# Recognition of a GFA Family Protein by a Nanobody

The target is a GFA family protein from Alphaproteobacteria. Its site spans several strands, adjoining loops and a short helical segment, mixing hydrophobic and polar side chains.

Target sequence: MTEVTCHCGAVHLTVPQAPTEVTECNCSVCRRLGARWAYYTPSEVSVAQVGSTHPYVWGDRMLAFHRCRRCGCVTHWQSLSVQPRMAINARMIDGLDWTKVRIRQFDGDKTWAYLETPGGEAHIA

Starting nanobody: QVQLVESGGGLVQAGGSLRLSCAASGSTLNIAIEGWYRQAPGKERELVAAIIVEDGETYYADSVKGRFTISRDNAKNTVYLQMNSLKPEDTAVYYCAAYDEITLTFYWGQGTQVTVSS

Predicted structure:
Amino acid sequence: MTEVTCHCGAVHLTVPQAPTEVTECNCSVCRRLGARWAYYTPSEVSVAQVGSTHPYVWGDRMLAFHRCRRCGCVTHWQSLSVQPRMAINARMIDGLDWTKVRIRQFDGDKTWAYLETPGGEAHIA
Amino acid sequence: QVQLVESGGGLVQAGGSLRLSCAASGSTLNIAIEGWYRQAPGKERELVAAIIVEDGETYYADSVKGRFTISRDNAKNTVYLQMNSLKPEDTAVYYCAAYDEITLTFYWGQGTQVTVSS
């Protein structure tokens, strides 16, 4: 089990295991957040709540970005579509070894597609 | 469990108005977002409007902005969709939905038909 926490600890989620791949999106919201999205199904995510979030809805896909009411950290988003899709902000995982995580670049601003480089995908910094 | 019951659908001429209602019951304490979705024949279900339960902030699909208004009566646990200046393109089954922020689960009503004739 891997814990996902906002800075103040009021928002606390758990997932089955730490991510090995995350997405950085360049759209106007995501670039401002600096988020690294790890995808899980809603059934894989448990909320061990001590506080609540306040959602911010944005974008063509109407994503609800959940931010901690106290410290403002964005811990996850939930799609408002019929086929629910969500992501955890992996920056909320303490002790994650970023040298072992593949970081993919997604062009949410223009093409709505992952960016490719010759020979493969972007690696972590 | 949350149960959602829609009402107010029907047949209306273009340019007309309808008001949809969705009464919620059951375990509603953790419902953070409510919304209206629609599905036309041969199309995917799409979000029409959403409301944040706590502060009343609203969001609309571009195709309905300025014509549709989502609102909520907190005392009655009821969300509404006021649909004005209706067009044939608004013809669809309209579904009420509620999102529980703890279980991360969407609850859905059974839907109500809205038909807009030319």
């Amino acid at each position: 089990m891997t814990e996902v926490t906002c800075h103040c600890g009021a928002v606390h989620l758990t997932v089955p295991q730490a991510p090995t791949e995350v997405t950085e999106c360049n759209c106007s919201v995501c670039r401002r957040l600096g988020a690294r999205w790890a995808y899980y199904t809603p059934s894989e995510v448990s909320v061990a709540q001590v506080g609540s979030t306040h959602p911010y809805v944005w974008g063509d896909r109407m994503l609800a970005f959940h931010r901690c009411r106290r410290c403002g950290c964005v811990t996850h988003w939930q799609s408002l579509s019929v086929q629910p899709r969500m992501a955890i902000n992996a920056r909320m995982i303490d002790g994650l070894d970023w040298t072992k995580v593949r970081i993919r670049q997604f062009d949410g601003d223009k093409t709505w597609a992952y960016l490719e480089t010759p020979g493969g995908e972007a690696h972590i910094a | 469990q949350v149960q959602l019951v829609e009402s107010g659908g029907g047949l209306v001429q273009a340019g007309g108005s309808l008001r949809l209602s969705c009464a919620a019951s059951g375990s509603t304490l953790n419902i953070a977002i409510e919304g209206w979705y629609r599905q036309a024949p041969g199309k995917e279900r799409e979000l029409v409007a959403a409301i944040i339960v706590e502060d009343g902030e609203t969001y609309y699909a571009d195709s309905v902005k300025g014509r549709f208004t989502i609102s909520r009566d907190n005392a009655k646990n009821t969300v509404y969709l006021q649909m004005n200046s209706l067009k044939p393109e608004d013809t669809a089954v309209y579904y009420c939905a509620a999102y529980d922020e703890i279980t991360l689960t969407f609850y859905w009503g059974q839907g109500t038909q809205v038909t807009v004739s030319s």

Both chains are numbered sequentially, without an antibody numbering scheme. All structures and effects on binding come from computational prediction, not measurement. Each mutant is compared with its parent, the best design up to that point.

## 1. Mutant I102V/T105Q

Predicted binding is examined for I102V with T105Q, both in CDR3, and the result is a gain over the parent. The binder's Ile102 rests against target Val47, which the shorter valine only grazes. Thr105 has no steady partner, whereas the longer glutamine just reaches target Pro42 and Ser43. These light contacts do not readily explain the gain. Both replacements carry forward.

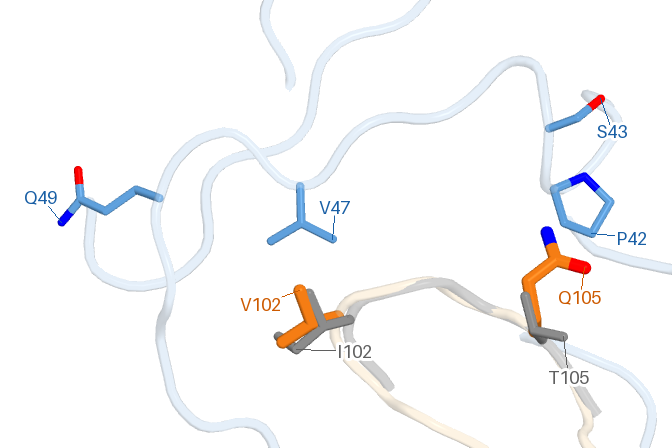
I102V and T105Q near target Pro42, Ser43, Val47 and Gln49, with old side chains gray, new ones orange and target residues blue. Here and below, any dashes link polar atoms that lie close in one sampled model; the description keeps to bonds found in a majority of the models.

## 2. Mutant D55L/Y99H/L104G

For D55L in CDR2 with Y99H and L104G in CDR3, the computed call is that binding is sharply down. In the parent, Asp55 hydrogen-bonds to target His54, Tyr99 lies against target His66 and Gln78, and Leu104 covers target Val45 and Val47. The mutant cannot be placed reliably. Leucine lacks aspartate's hydrogen-bonding group and glycine offers no side chain, so several supports may fail together. The parent stays.

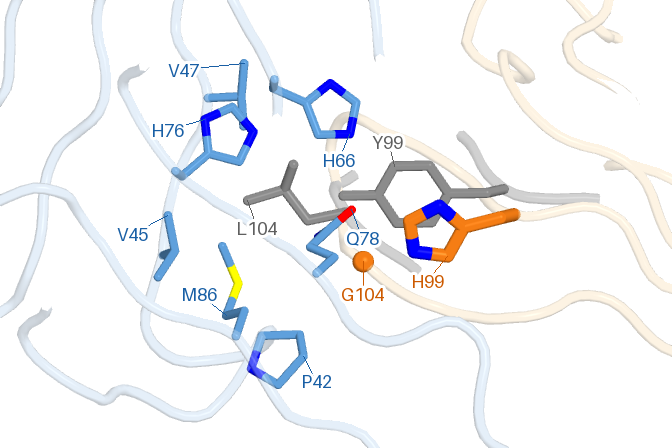
L104G and Y99H near target Val45, Val47, His66 and Gln78.

## 3. Mutant E54D/Y59N/Y99P

If E54D and Y59N in CDR2 and Y99P in CDR3 are introduced, the target is predicted to find the binder a tighter partner. The shorter Asp54 keeps glutamate's salt bridge to target Arg69 but gives up target His54. Asn59 retains tyrosine's contacts with target Val57 and Met62 and adds a hydrogen bond to the Val57 backbone. Pro99 leaves target His66 and only brushes Gln78 and Leu80.

Elsewhere, the binder's Ala32 meets target Pro55, and its Tyr37 and Arg45 meet target Val82. Smaller residues may let the binder seat better, though no single replacement can be credited. All three enter the parent.

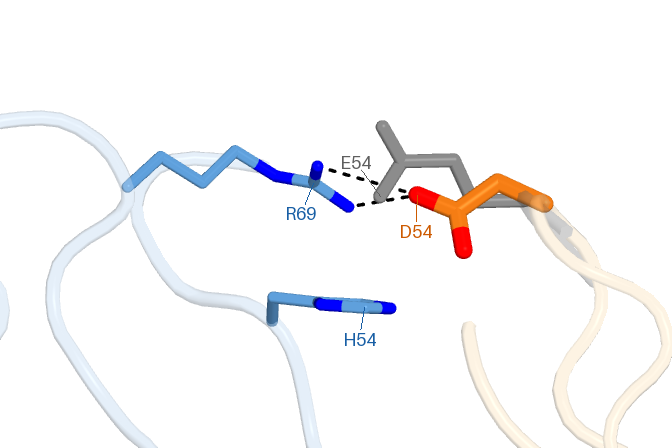
E54D beside target His54 and Arg69.

## 4. Mutant D54K/T103S/L104D

D54K with T103S and L104D is predicted to be strongly unfavorable for binding. Lys54 puts a positive charge beside target Arg69, replacing the salt bridge, and Ser103 loses threonine's faint contacts. The parent's Leu104 nestles among target Pro42, Val45, Val47 and Gln78, with a backbone hydrogen bond to Gln78; aspartate reaches only Pro42 and Ser43. Repulsion and a charge in a hydrophobic patch are both plausible causes. Nothing is kept.

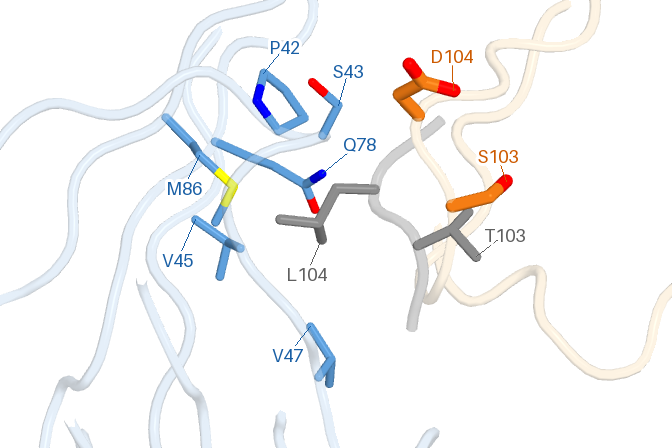
L104D and T103S near target Pro42, Ser43, Val45, Val47 and Gln78.

## 5. Mutant L29S/E101V

For predicted binding, L29S in CDR1 with E101V in CDR3 is roughly neutral. Ser29 loses leucine's slight touch on target Val50. Val101 trades glutamate's hydrogen bond to target Thr53 for glancing contacts with Val47, Val50 and His66. The binder's Val102 also loses its backbone hydrogen bond to target Val47. The Thr53 bond appears dispensable, and the parent is unchanged.

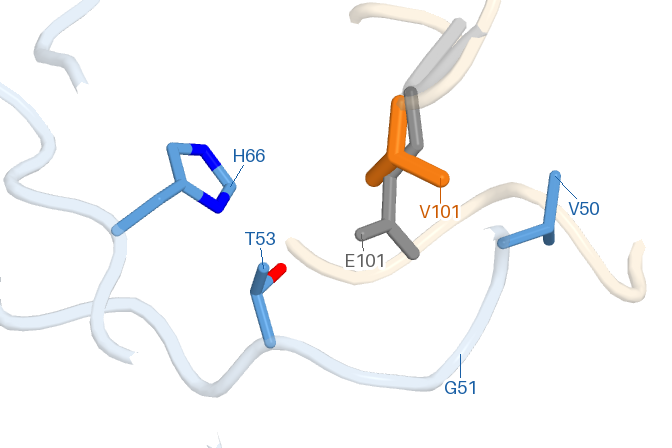
E101V near target Val50, Gly51, Thr53 and His66.

## 6. Mutant N30S/D54L/E101Q

Modelled binding for N30S in CDR1 with D54L and E101Q comes out about level with the parent. Ser30 makes less contact with target Val50 than asparagine does. Leu54 forfeits the salt bridge but lies against target His54 and Arg69. Gln101 exchanges the bond to target Thr53 for one to the Gly51 backbone and leans on Val50. New contacts may offset the lost charge pair. The parent stays.

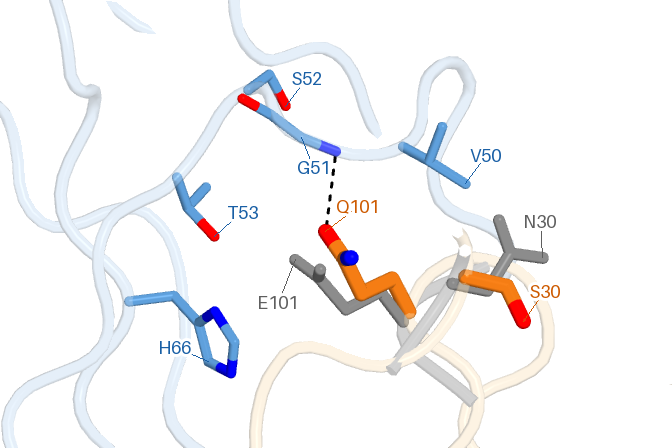
E101Q and N30S near target Val50, Gly51 and Thr53.

## 7. Mutant I33F/L104F/F106W

The prediction for I33F in CDR1 with L104F and F106W in CDR3 is that binding falls steeply. Phe33 keeps target Leu80 but trades Pro55 for Ala64 and Gln78. Phe104 adds target His76 and Met86 while losing the backbone hydrogen bond to Gln78. Trp106 spreads from target Leu80 onto Ser81 and Val82, and the binder's Tyr37 loses Val82. The larger rings touch more residues but may crowd a close fit. None is kept.

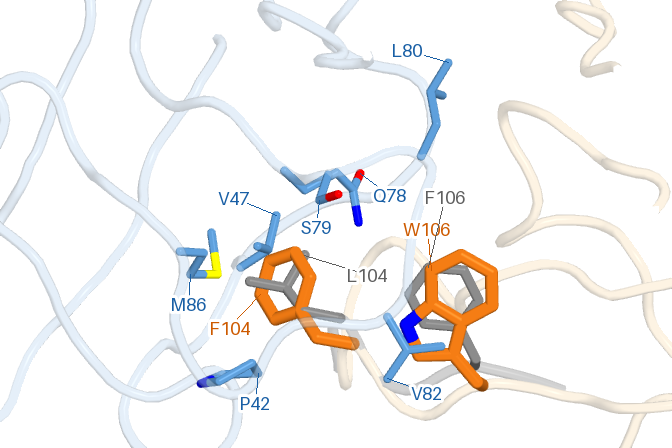
L104F and F106W near target Pro42, Val47, Gln78, Leu80, Val82 and Met86.

## 8. Mutant A50K/D54E/L104F

With A50K in CDR2, D54E and L104F, the binder is expected to be a much looser partner. Lys50 extends across target Val57 and Leu80, where alanine only skims Leu80, bringing a charge to a nonpolar surface. Glu54 regains target His54 and keeps the Arg69 salt bridge. Phe104 again lacks the backbone bond to target Gln78. Since glutamate is tolerated in the earlier parents, lysine and phenylalanine are the likelier causes. The parent stands.

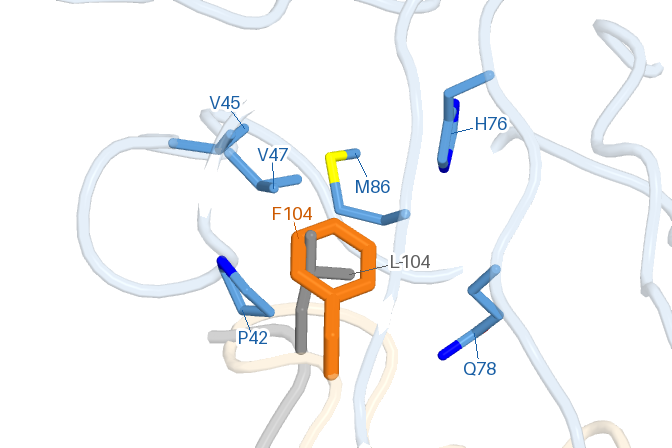
L104F among target Pro42, Val45, Val47, His76, Gln78 and Met86.

## 9. Mutant A32H/I33M

The CDR1 pair A32H and I33M is computed to be highly unfavorable for binding. Ala32 fits against target Pro55, whereas the larger histidine only grazes Pro55 and Gly51. Met33 keeps isoleucine's contacts with target Pro55 and Leu80 and adds Ala64. The contacts change too little to explain so large a loss, although compact side chains may suit this surface better. Neither replacement carries forward.

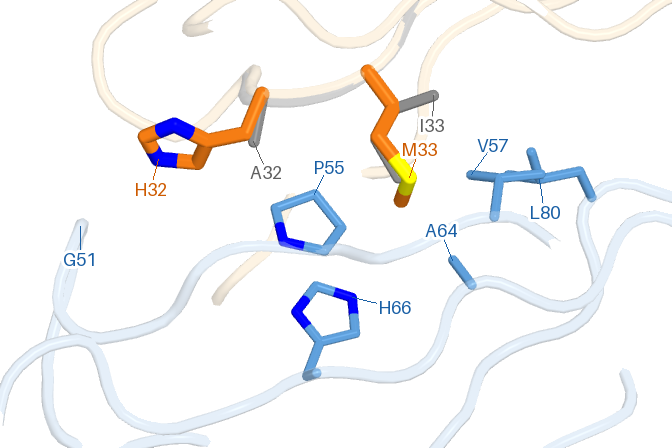
I33M and A32H near target Gly51, Pro55, Ala64 and Leu80.

## 10. Mutant I52Y/D54S

For modelled binding, I52Y with D54S, both in CDR2, is severely detrimental. The parent's Ile52 sits on target Pro55 and Val57, while Asp54 pairs with target Arg69. The mutant has no dependable bound arrangement. Because the mutant carrying Leu54 holds its own without the salt bridge, the bulky Tyr52 is a reasonable suspect, though serine may contribute. The parent is retained.

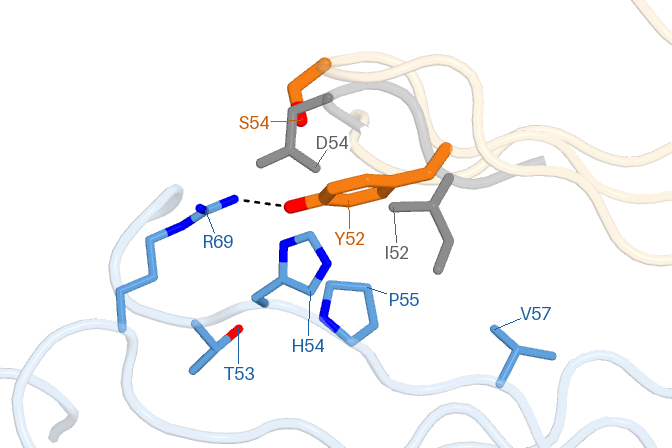
I52Y and D54S near target His54, Pro55, Val57 and Arg69.

## 11. Mutant I52L/E101D/L104A

When I52L, E101D and L104A are examined together, the predicted result is a large loss of binding. Leu52, branched differently from isoleucine, keeps target Pro55 but misses Val57. Asp101 loses the hydrogen bond to target Thr53, leaving only light contacts. Ala104 retains just Pro42 of leucine's target partners, and the binder's Val102 loses its backbone bond to target Val47. Thinner hydrophobic contact in both loops probably matters. The parent stays.

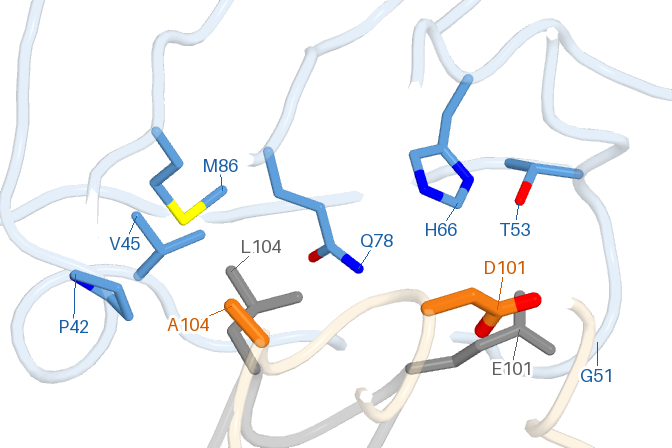
L104A and E101D near target Pro42, Val45, Thr53, His66 and Gln78.

## 12. Mutant E101R/V102Y

For E101R with V102Y, the modelled call is that binding is down. Arg101 gives up the hydrogen bond to target Thr53 and brings positive charge near target Arg69. Tyr102 still contacts target Val50 but lacks valine's backbone hydrogen bond to Val47. That bond is also absent from the neutral L29S/E101V mutant, so repulsion or bulk probably contributes. Neither replacement is kept.

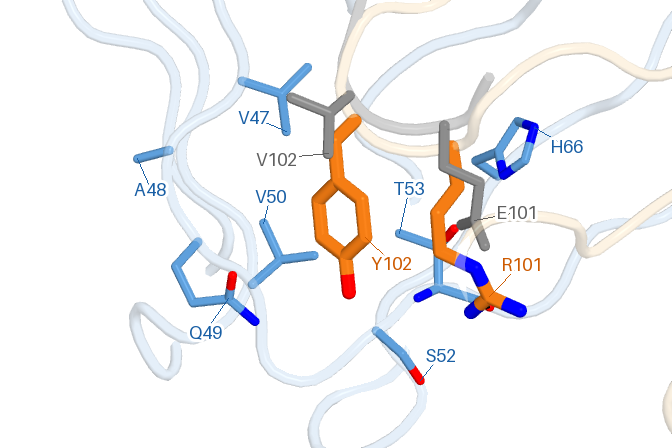
E101R and V102Y near target Val47, Val50, Thr53 and His66.

## 13. Mutant I52L/D54W/D55L

If I52L, D54W and D55L are built into CDR2, the target is predicted to find a far looser partner. No trustworthy complex emerges. The parent uses these positions to cover target Pro55 and Val57, pair with Arg69 and hydrogen-bond to His54. Replacing both aspartates with hydrophobic residues leaves neither polar interaction possible, which may unseat the loop. The parent stands.

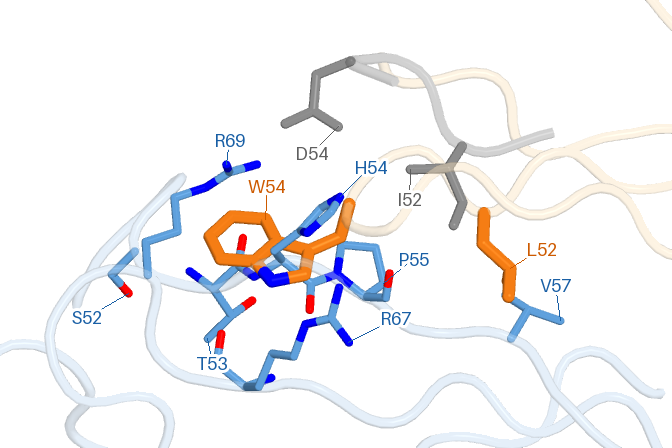
D54W and I52L, with the mutant laid onto the parent's pose, near target His54, Pro55, Val57 and Arg69.

## 14. Mutant T28I/E101V/V102T

T28I in CDR1 with E101V and V102T is predicted to be favorable for binding. The binder's residue 28 has no steady target contact before or after. Val101 exchanges the bond to target Thr53 for hydrophobic contact with Val50. Thr102, similar in shape to valine, preserves both the Val50 contact and the backbone hydrogen bond to target Val47, and the binder's Leu104 gains target Met86.

E101V also occurs in the neutral fifth mutant, where that backbone bond is lost, so any benefit seems to depend on its companions. All three replacements carry forward.

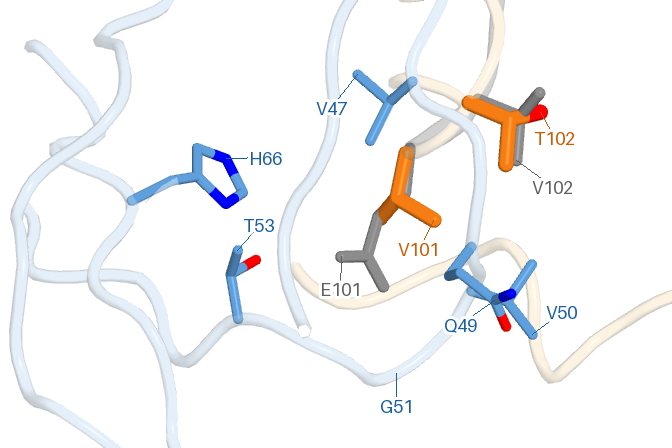
V102T and E101V near target Val47, Val50 and Thr53.

## 15. Mutant T102I/F106L

For computed binding, T102I with F106L is strongly detrimental. Ile102 contacts target Gln49 and Val50 but loses the backbone bond to Val47. Phe106 rests on target Leu80, whereas leucine merely brushes Ser81 and Val82. The binder's Leu104 gains target Val47 but loses Gln78, hydrogen bond included. The aromatic ring may help hold CDR3 in register. The parent stays.

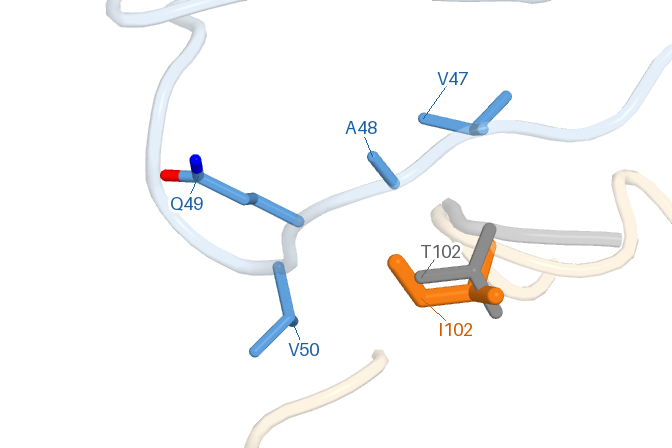
T102I near target Val47, Ala48, Gln49 and Val50.

## 16. Mutant L29G/T103K/F106L

Predicted binding for L29G, T103K and F106L shows a large loss relative to the parent. Gly29 drops a faint contact with target Val50, and Lys103 grazes target Pro42 but no longer Val45. Leu106 again leaves target Leu80, and the backbone bonds from binder Thr102 to target Val47 and binder Leu104 to target Gln78 both vanish. The recurring pattern points to F106L without isolating it. Nothing is kept.

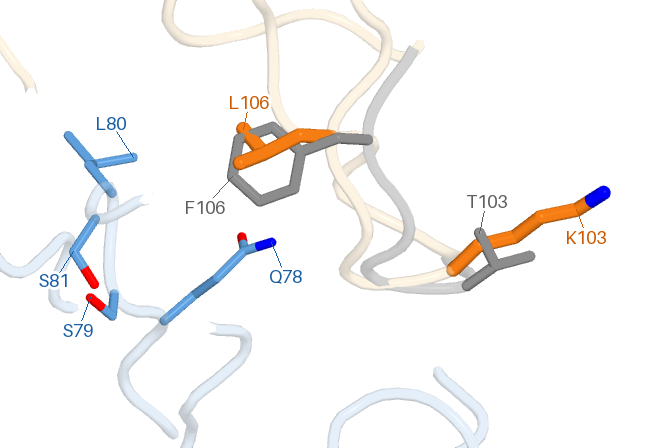
F106L and T103K near target Gln78, Ser79, Leu80 and Ser81.

## What the target asks of a binder

The best design is the fourteenth mutant, which differs from the start by T28I, E54D, Y59N, Y99P, E101V, I102T and T105Q. It is predicted to bind far better, with a confidently modelled interface.

Final nanobody: QVQLVESGGGLVQAGGSLRLSCAASGSILNIAIEGWYRQAPGKERELVAAIIVDDGETNYADSVKGRFTISRDNAKNTVYLQMNSLKPEDTAVYYCAAPDVTTLQFYWGQGTQVTVSS

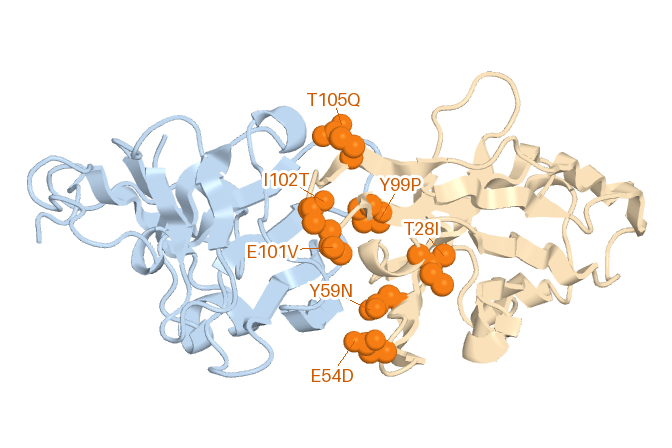
The final complex, with the target pale blue, the binder pale orange and side chains differing from the start as orange spheres.

The predictions favor closely fitted hydrophobic contacts. In CDR3, Leu104 suits target Pro42, Val45, Gln78 and Met86, and Phe106 suits target Leu80. Every mutant altering either fares much worse, though always alongside other replacements. An uncharged residue at 101 and a small branched one at 102 suit target Val50, ideally with backbone hydrogen bonds from 102 to target Val47 and from 104 to target Gln78.

The binder's Ala32, Ile33 and Ile52 cover target Pro55, and Asn59 lies against target Val57 and Met62. Its framework residues Tyr37, Arg45, Leu47 and Trp108 together engage target Leu80 and Val82. At the polar edge, the predictions favor Asp55 against target His54 and Asp54 against target Arg69, although that salt bridge appears replaceable.

They disfavor positive charge near target Arg69, larger side chains at binder positions 32, 33, 50 and 52, and smaller, charged or aromatic substitutes for the binder's Leu104.